User: How can a small protein grip a site that combines an exposed strand, which needs backbone hydrogen bonds, with helices whose leucines lie among arginines and histidines? The target is an actinomycete VapC family toxin from a type II toxin-antitoxin system.

Target sequence: MTRFVVDSGAVLRLVETSAEVSSAHELLAPTLLRSQMLSALHEAVHRGDLSVDAGRERLGRVGRLPIRLLGAT

Starting minibinder: MEKFNILFIEGDKFVIYEADMSEEEAVEFFKRIMRKKHERNQAYFKSLREQFEKRGIKSKIFEKIYESVENGDDDFTDEERSEVYDLLILLV

Backbone model:
């Protein structure tokens, strides 16, 4: 199993491209990833880079990605 | 020790850096690399909080997320995050 540590930029690109994550891979991120994705998507909508509906859809895709969150302390 | 690949974006490309560390070391390493983004995210949510105050908007769910960002914790659900997203769309 190959482990990837991802940040909000990498995750945004994954959901933007609809990339599939192989079952042979594990995605890991700090617990703040979820709020960073929220701010990144809201900022993109505010800039006009995404529609409101596109931003909402991408937020949902982030929630469905198999990301293990690390570091709750 | 475990193998990790650190995946980040340069321009339009994924870039992979291979590291060999424990899970605890990976968390601390990632926090260090992400410190600037973390600080920017905290400032962003602080600005949003100020905008809500100006408009007289009160949201318990937003305050929960704000505290999670301040503490580096993740204590909210996908539904709560979606609810705040819809509220944030109202900001200019």
């Amino acid at each position: 199993m190959t482990r990837f540590v991802v940040d909000s930029g990498a995750v945004l690109r994954l959901v933007e491209t609809s990339a599939e994550v192989s079952s042979a891979h594990e995605l890991l991120a700090p617990t703040l990833l979820r709020s960073q994705m929220l701010s990144a998507l809201h900022e993109a909508v505010h800039r006009g880079d995404l529609s409101v509906d596109a931003g909402r859809e991408r937020l949902g895709r982030v929630g469905r990605l198999p990301i293990r969150l690390l570091g709750a302390t | 020790m475990e193998k990790f690949n650190i995946l980040f974006i340069e321009g339009d490309k994924f870039v992979i850096y291979e590291a060999d560390m424990s899970e605890e070391e990976a968390v601390e390493f990632f926090k260090r690399i992400m410190r600037k983004k973390h600080e920017r995210n905290q400032a962003y949510f602080k600005s949003l909080r100020e905008q809500f105050e100006k408009r007289g908007i009160k949201s318990k769910i937003f305050e929960k997320i704000y505290e999670s960002v301040e503490n580096g914790d993740d204590d909210f659900t996908d539904e709560e995050r979606s609810e705040v997203y819809d509220l944030l769309i109202l900001l200019v």

Reply: The starting design pairs its first strand with the target's and lays helices against the mixed surface nearby. All structures and effects on binding discussed here are computed, and none is measured in an experiment. Each round is compared with the baseline, the best design so far.

User: The first round is N5→V/I89→L. Binder N5 pairs its backbone with target R3 and V5 and touches F4, while binder I89 rests on target V52. What happens?

Reply: The pair is predicted to be harmless, with no real gain, so the baseline stays. The valine keeps the pairing and reaches target T2, and the leucine still meets V52. Both probably just fill their predecessors' roles.

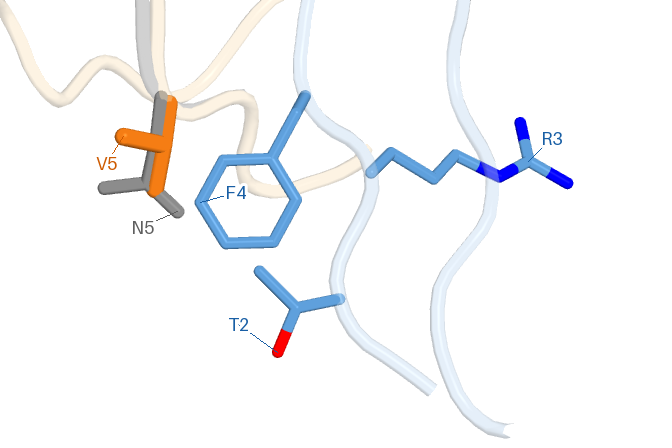
N5→V beside target T2, R3 and F4, with the old side chain gray, the new one orange and target residues blue. Throughout, dashed lines are the polar contacts of just the one model drawn; the text follows the consensus of the predictions, so the two can differ.

User: What about N41→L/R49→K? In the binder's first helix, N41 hydrogen-bonds to target S35 and S39 and touches Q36. R49 has no lasting contact.

Reply: This is predicted to be helpful, and both enter the baseline. Binder L41 gives up the hydrogen bonds and lies against target L32, S35 and Q36, while K49 makes no steady contact. Nonpolar packing may suit this patch better, though neither substitution is tested alone.

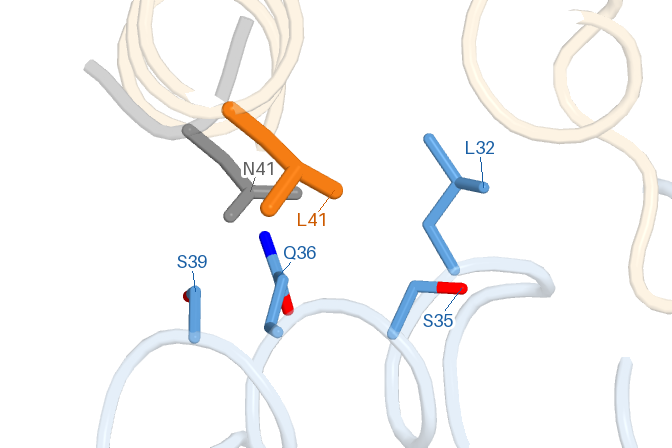
N41→L with target L32, S35, Q36 and S39.

User: Binder F8, on the first strand, only grazes target D7. How does F8→M fare?

Reply: It is predicted to be harmless and is not kept. Methionine grazes D7 too, suggesting that this side chain contributes little.

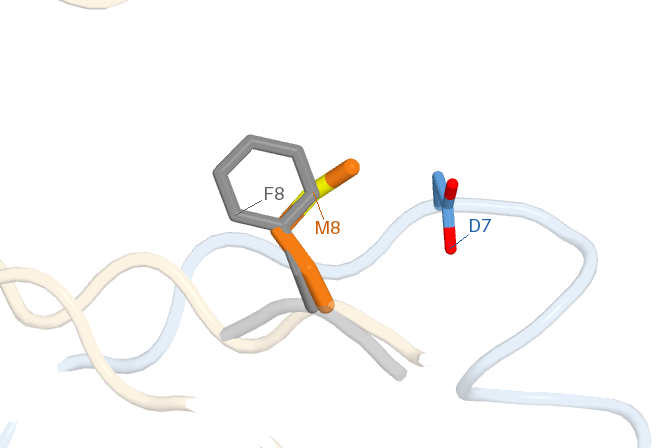
F8→M near target D7.

User: And V92→S? The binder's terminal valine just brushes target H46.

Reply: Serine is predicted to be helpful and joins the baseline. It hydrogen-bonds to target H42. This substitution stands alone, so the gain is its own, probably because a small hydroxyl can partner the histidine ring as valine cannot.

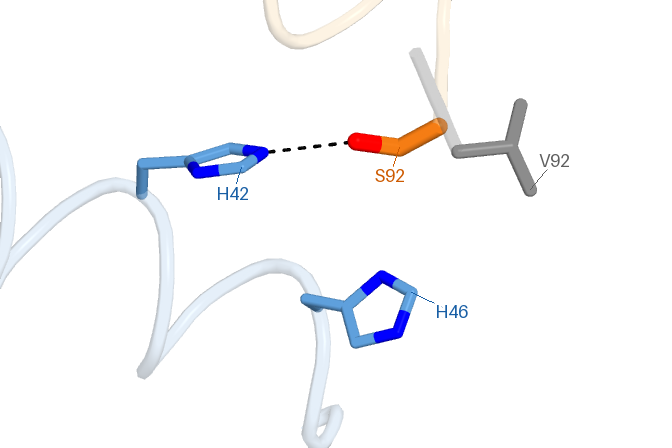
V92→S with target H42 and H46.

User: Next is L41→I/S92→E. Binder L41 covers target L32, S35 and Q36, and S92 bonds to H42.

Reply: Together they are predicted to be harmful, and both are dropped. Isoleucine retains only Q36, while glutamate loses the H42 bond and merely skims H46. Binder D74 also loses its salt bridge to target R34. Any of these losses could matter.

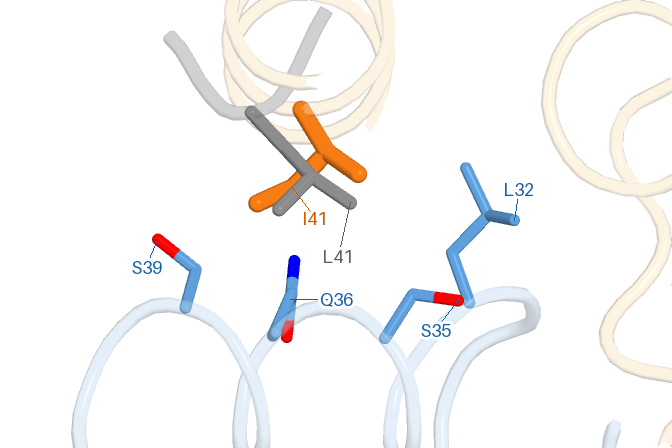
L41→I with target L32, S35, Q36 and S39.

User: Consider E2→K/F30→M/D74→S. Binder E2 forms a salt bridge with target R3, F30 touches target V5, and the loop residue D74 bridges to R34 and contacts L69.

Reply: The set is predicted to be harmful, so the baseline holds. Methionine spreads over target V5, V6, D7 and P30, but lysine puts a positive charge beside R3, and serine hardly reaches R34. The charge changes are plausible causes, though they are not isolated.

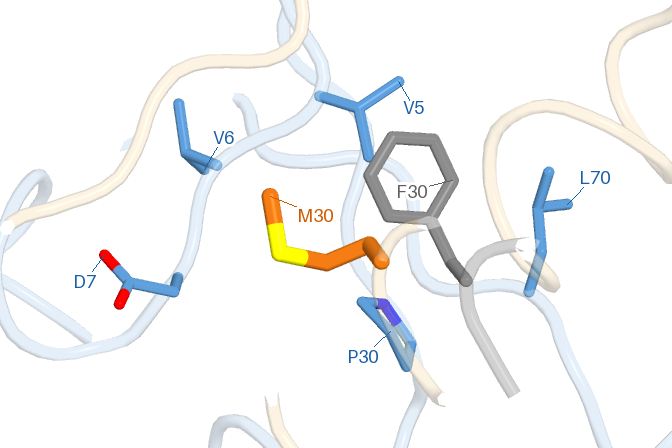
F30→M with target V5, V6, D7, P30 and L70.

User: What if E2→Q alone replaces that salt bridge partner of target R3?

Reply: Glutamine is predicted to be harmless, and E2 stays. The amide hydrogen-bonds to R3, so a neutral polar partner appears to be enough here.

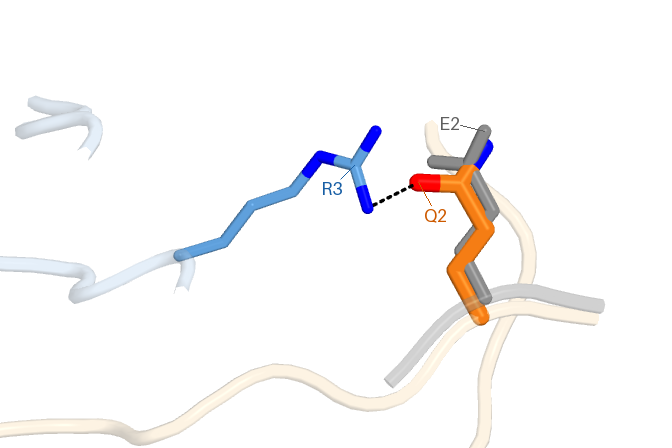
E2→Q beside target R3.

User: Now F4→Y/L7→I/H38→D. Binder F4 lies on target R3, V5 and L28. Binder L7 pairs with target V5 and touches V6 and A10, and H38 meets target L32.

Reply: These are predicted to be helpful, and all are carried forward. Tyrosine keeps the same neighbors. Isoleucine preserves the pairing and packs against target F4 and V6. Aspartate stays by L32 and adds a hydrogen bond to Q36. That bond, or isoleucine's preference for strands, could explain the shared gain.

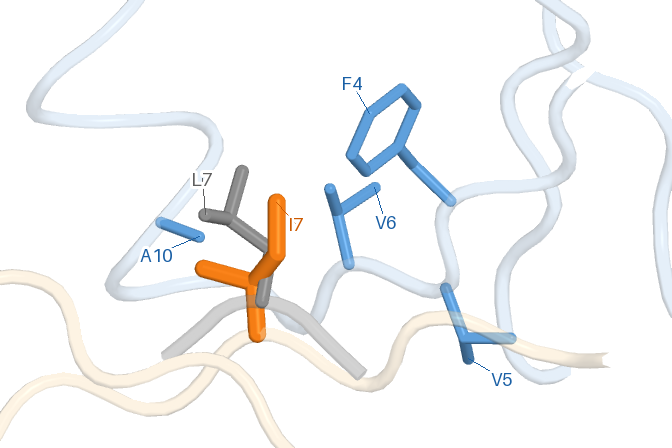
L7→I with target F4, V5, V6 and A10.

User: How about K37→P/D86→E? Binder K37 has a salt bridge to target D7 and a hydrogen bond to S8, and D86 pairs with target R56.

Reply: The combination is predicted to be harmful and is discarded. Glutamate maintains the R56 bridge, but proline holds no target contact. Losing lysine's partners is the likelier cause, and proline, lacking a backbone NH, may also disturb the helix.

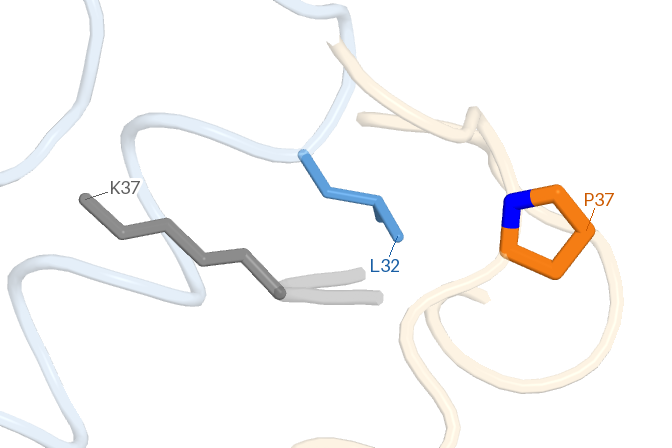
K37→P near target L32, with the old binder laid onto the new pose.

User: Take R81→L/D86→R, both in the binder's third helix. R81 lies against the like-charged target R34, and D86 bridges to R56.

Reply: Overall this is predicted to be harmless, leaving the baseline as it is. Leucine nestles against target R34, L38 and L59, while the new arginine has no steady partner. Relieved repulsion may offset the lost salt bridge, or both effects may be small.

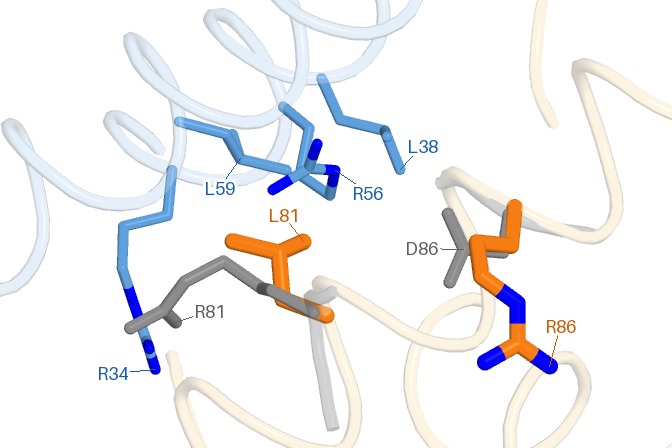
R81→L/D86→R with target R34, L38, R56 and L59.

User: What of E2→D/M34→L/I89→T/S92→N? Binder E2 bridges to target R3, M34 touches P30, I89 covers V45 and V52, and S92 bonds to H42.

Reply: This is predicted to be very harmful, and nothing is kept. The binder can no longer be placed with confidence, so there are no new contacts to interpret. Threonine offers less nonpolar surface and asparagine may fit H42 poorly, but the cause remains unresolved.

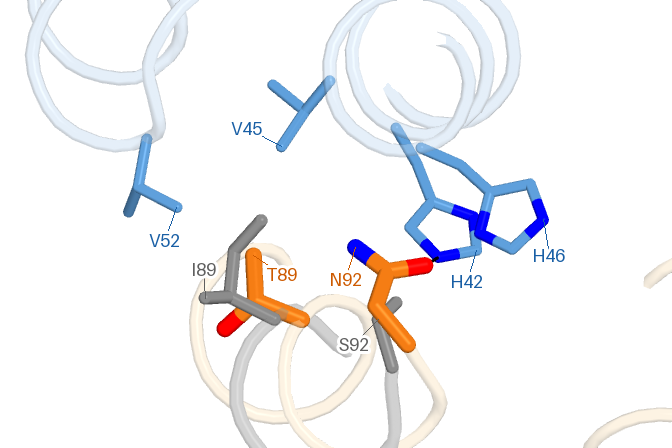
S92→N/I89→T with target H42, V45, H46 and V52.

User: Then I65→T/D74→N/S82→M. Binder I65 has no regular target contact, D74 bridges to target R34 and touches L69, and S82 is at the fringe of L59.

Reply: The predicted effect is harmful, and the baseline is unchanged. Threonine makes no steady contact, methionine reaches target R56 and L59, and asparagine keeps L69 but loses R34. As with D74→S, removing the charge accompanies a decline. That is only suggestive, since the bridge also vanishes in the first round without a net cost.

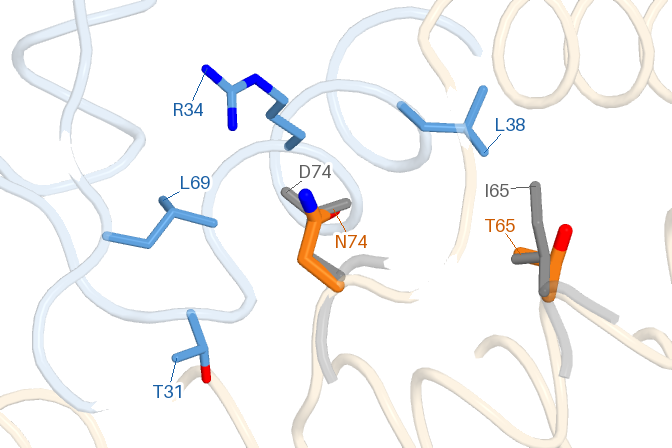
D74→N/I65→T with target T31, R34, L38 and L69.

User: And I6→L/F14→L/V69→I/Y85→W? Binder I6 skims target V5, F14 covers A10 and R13, and V69 brushes L32 and S35. Binder Y85 lies on target L38, G55, R56 and L59 and bonds to the backbone of V52 and R56.

Reply: They are predicted to be harmful as a group and are set aside. Binder L6 and I69 settle against target V5 and S35 respectively, but L14 nearly loses R13. Tryptophan extends to target L41, H42 and V45 while forfeiting the backbone bonds. Broader packing may not repay the loss of tyrosine's hydroxyl or of the ring at position 14.

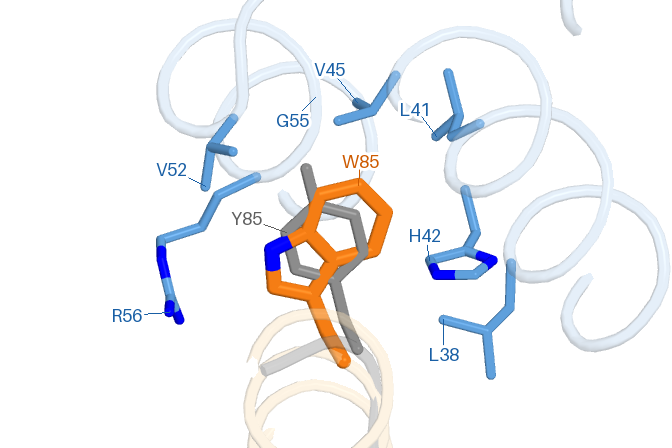
Y85→W with target L38, L41, H42, V45, V52, G55 and R56.

User: What does K3→R/L41→M do? Binder K3 scarcely meets target R3, and binder L41 sits on L32, S35 and Q36.

Reply: It is predicted to be harmful, so neither is adopted. Both new residues keep their predecessors' neighbors, and those contacts do not explain the decline. Elsewhere, binder G11 and D12 lose backbone bonds to target R13, but they also do so in the harmless R81→L/D86→R round.

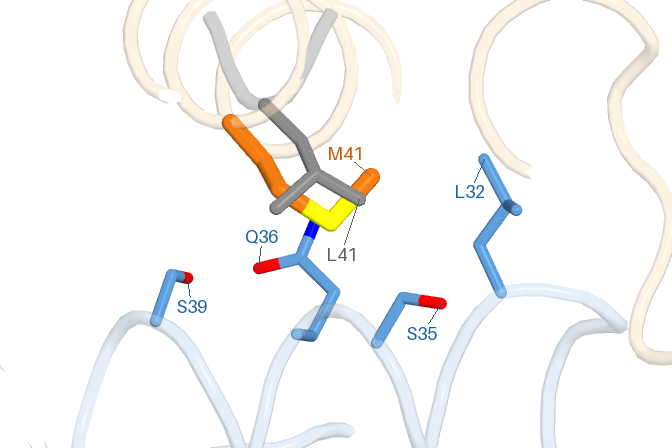
L41→M with target L32, S35, Q36 and S39.

User: Next comes I9→F/F14→W/V27→A/F30→M. Binder I9 touches target G9, A10 and R13, and F14 shares A10 and R13. Binder V27 meets target L70 and G71, while F30 lies on V5, P30 and L70.

Reply: The prediction is that these are helpful, and they form the new baseline. Binder F9 keeps its position's neighbors and adds a backbone bond to target D7, and W14 stays on A10 and R13. Alanine eases away from L70, and methionine retains phenylalanine's contacts. Larger rings may cover the flat face of R13 better, although the credit cannot be divided. F30→M has now appeared with both outcomes, so its own effect is unclear.

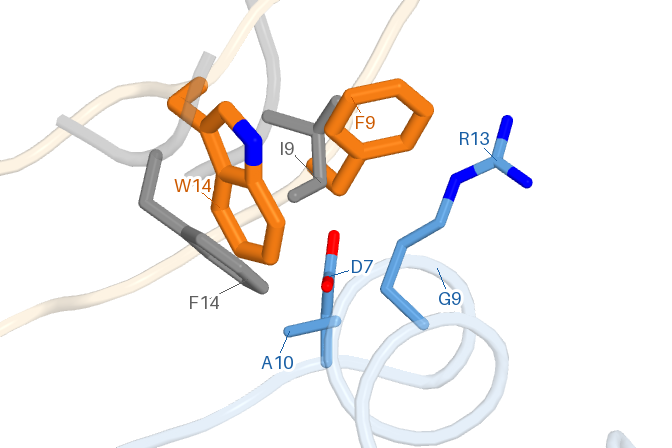
I9→F/F14→W with target D7, G9, A10 and R13.

User: How does N5→I/D78→Q/R81→L turn out? Binder N5 pairs with target R3 and V5 and touches F4, D78 rests on G63, and R81 contacts L38, L59 and the like-charged R34.

Reply: This too is predicted to be helpful, and all are retained. Isoleucine keeps the pairing and adds target T2. Glutamine hydrogen-bonds to R34 and the backbone of L59, and leucine preserves the packing without the repulsion. N5→V and R81→L appeared in neutral rounds, so glutamine is a tempting explanation, but it is never isolated.

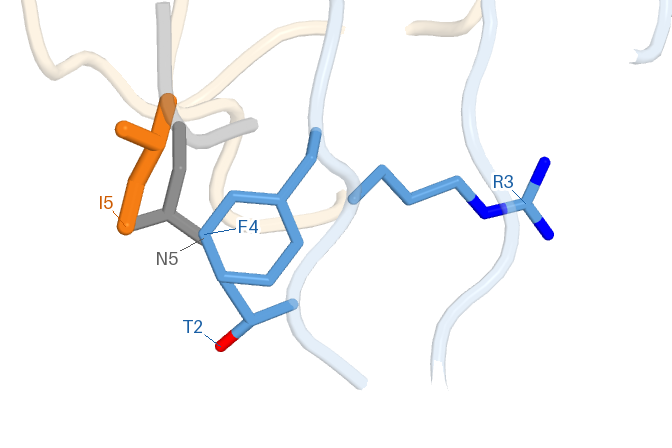
N5→I with target T2, R3 and F4.

User: Which design is best overall, and what does this target want?

Reply: The baseline from that round is best, with a confident pose and far better predicted binding than the start.

Final sequence: MEKYIIIFFEGDKWVIYEADMSEEEAAEFMKRIMRKKDERLQAYFKSLKEQFEKRGIKSKIFEKIYESVENGDDDFTQEELSEVYDLLILLS

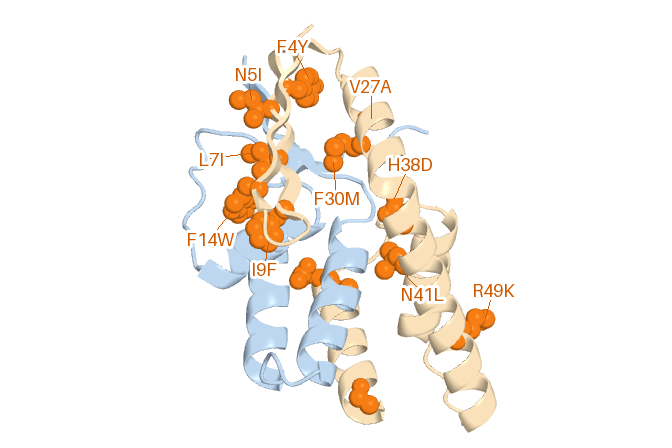
The final complex, with the target pale blue, the binder pale orange and side chains that differ from the start as orange spheres.

The predictions favor a binder strand paired along target R3, V5 and D7, with isoleucines at binder positions 5 and 7 and aromatic rings at 9 and 14 over R13. In the first helix, they favor K37 facing target D7, D38 bonding to Q36, and leucine at 41 beside L32.

Around target R34, they favor an acid at binder 74, glutamine at 78 and leucine at 81. Binder Y85 combines packing on L38 and L59 with backbone hydrogen bonds, I89 covers V45 and V52, and a small serine at 92 partners H42.

The predictions caution against lysine facing target R3, proline at binder 37, an uncharged residue at 74, and replacing L41, Y85 or S92. Only the gain from S92 is isolated, so the other preferences are inferences from grouped substitutions.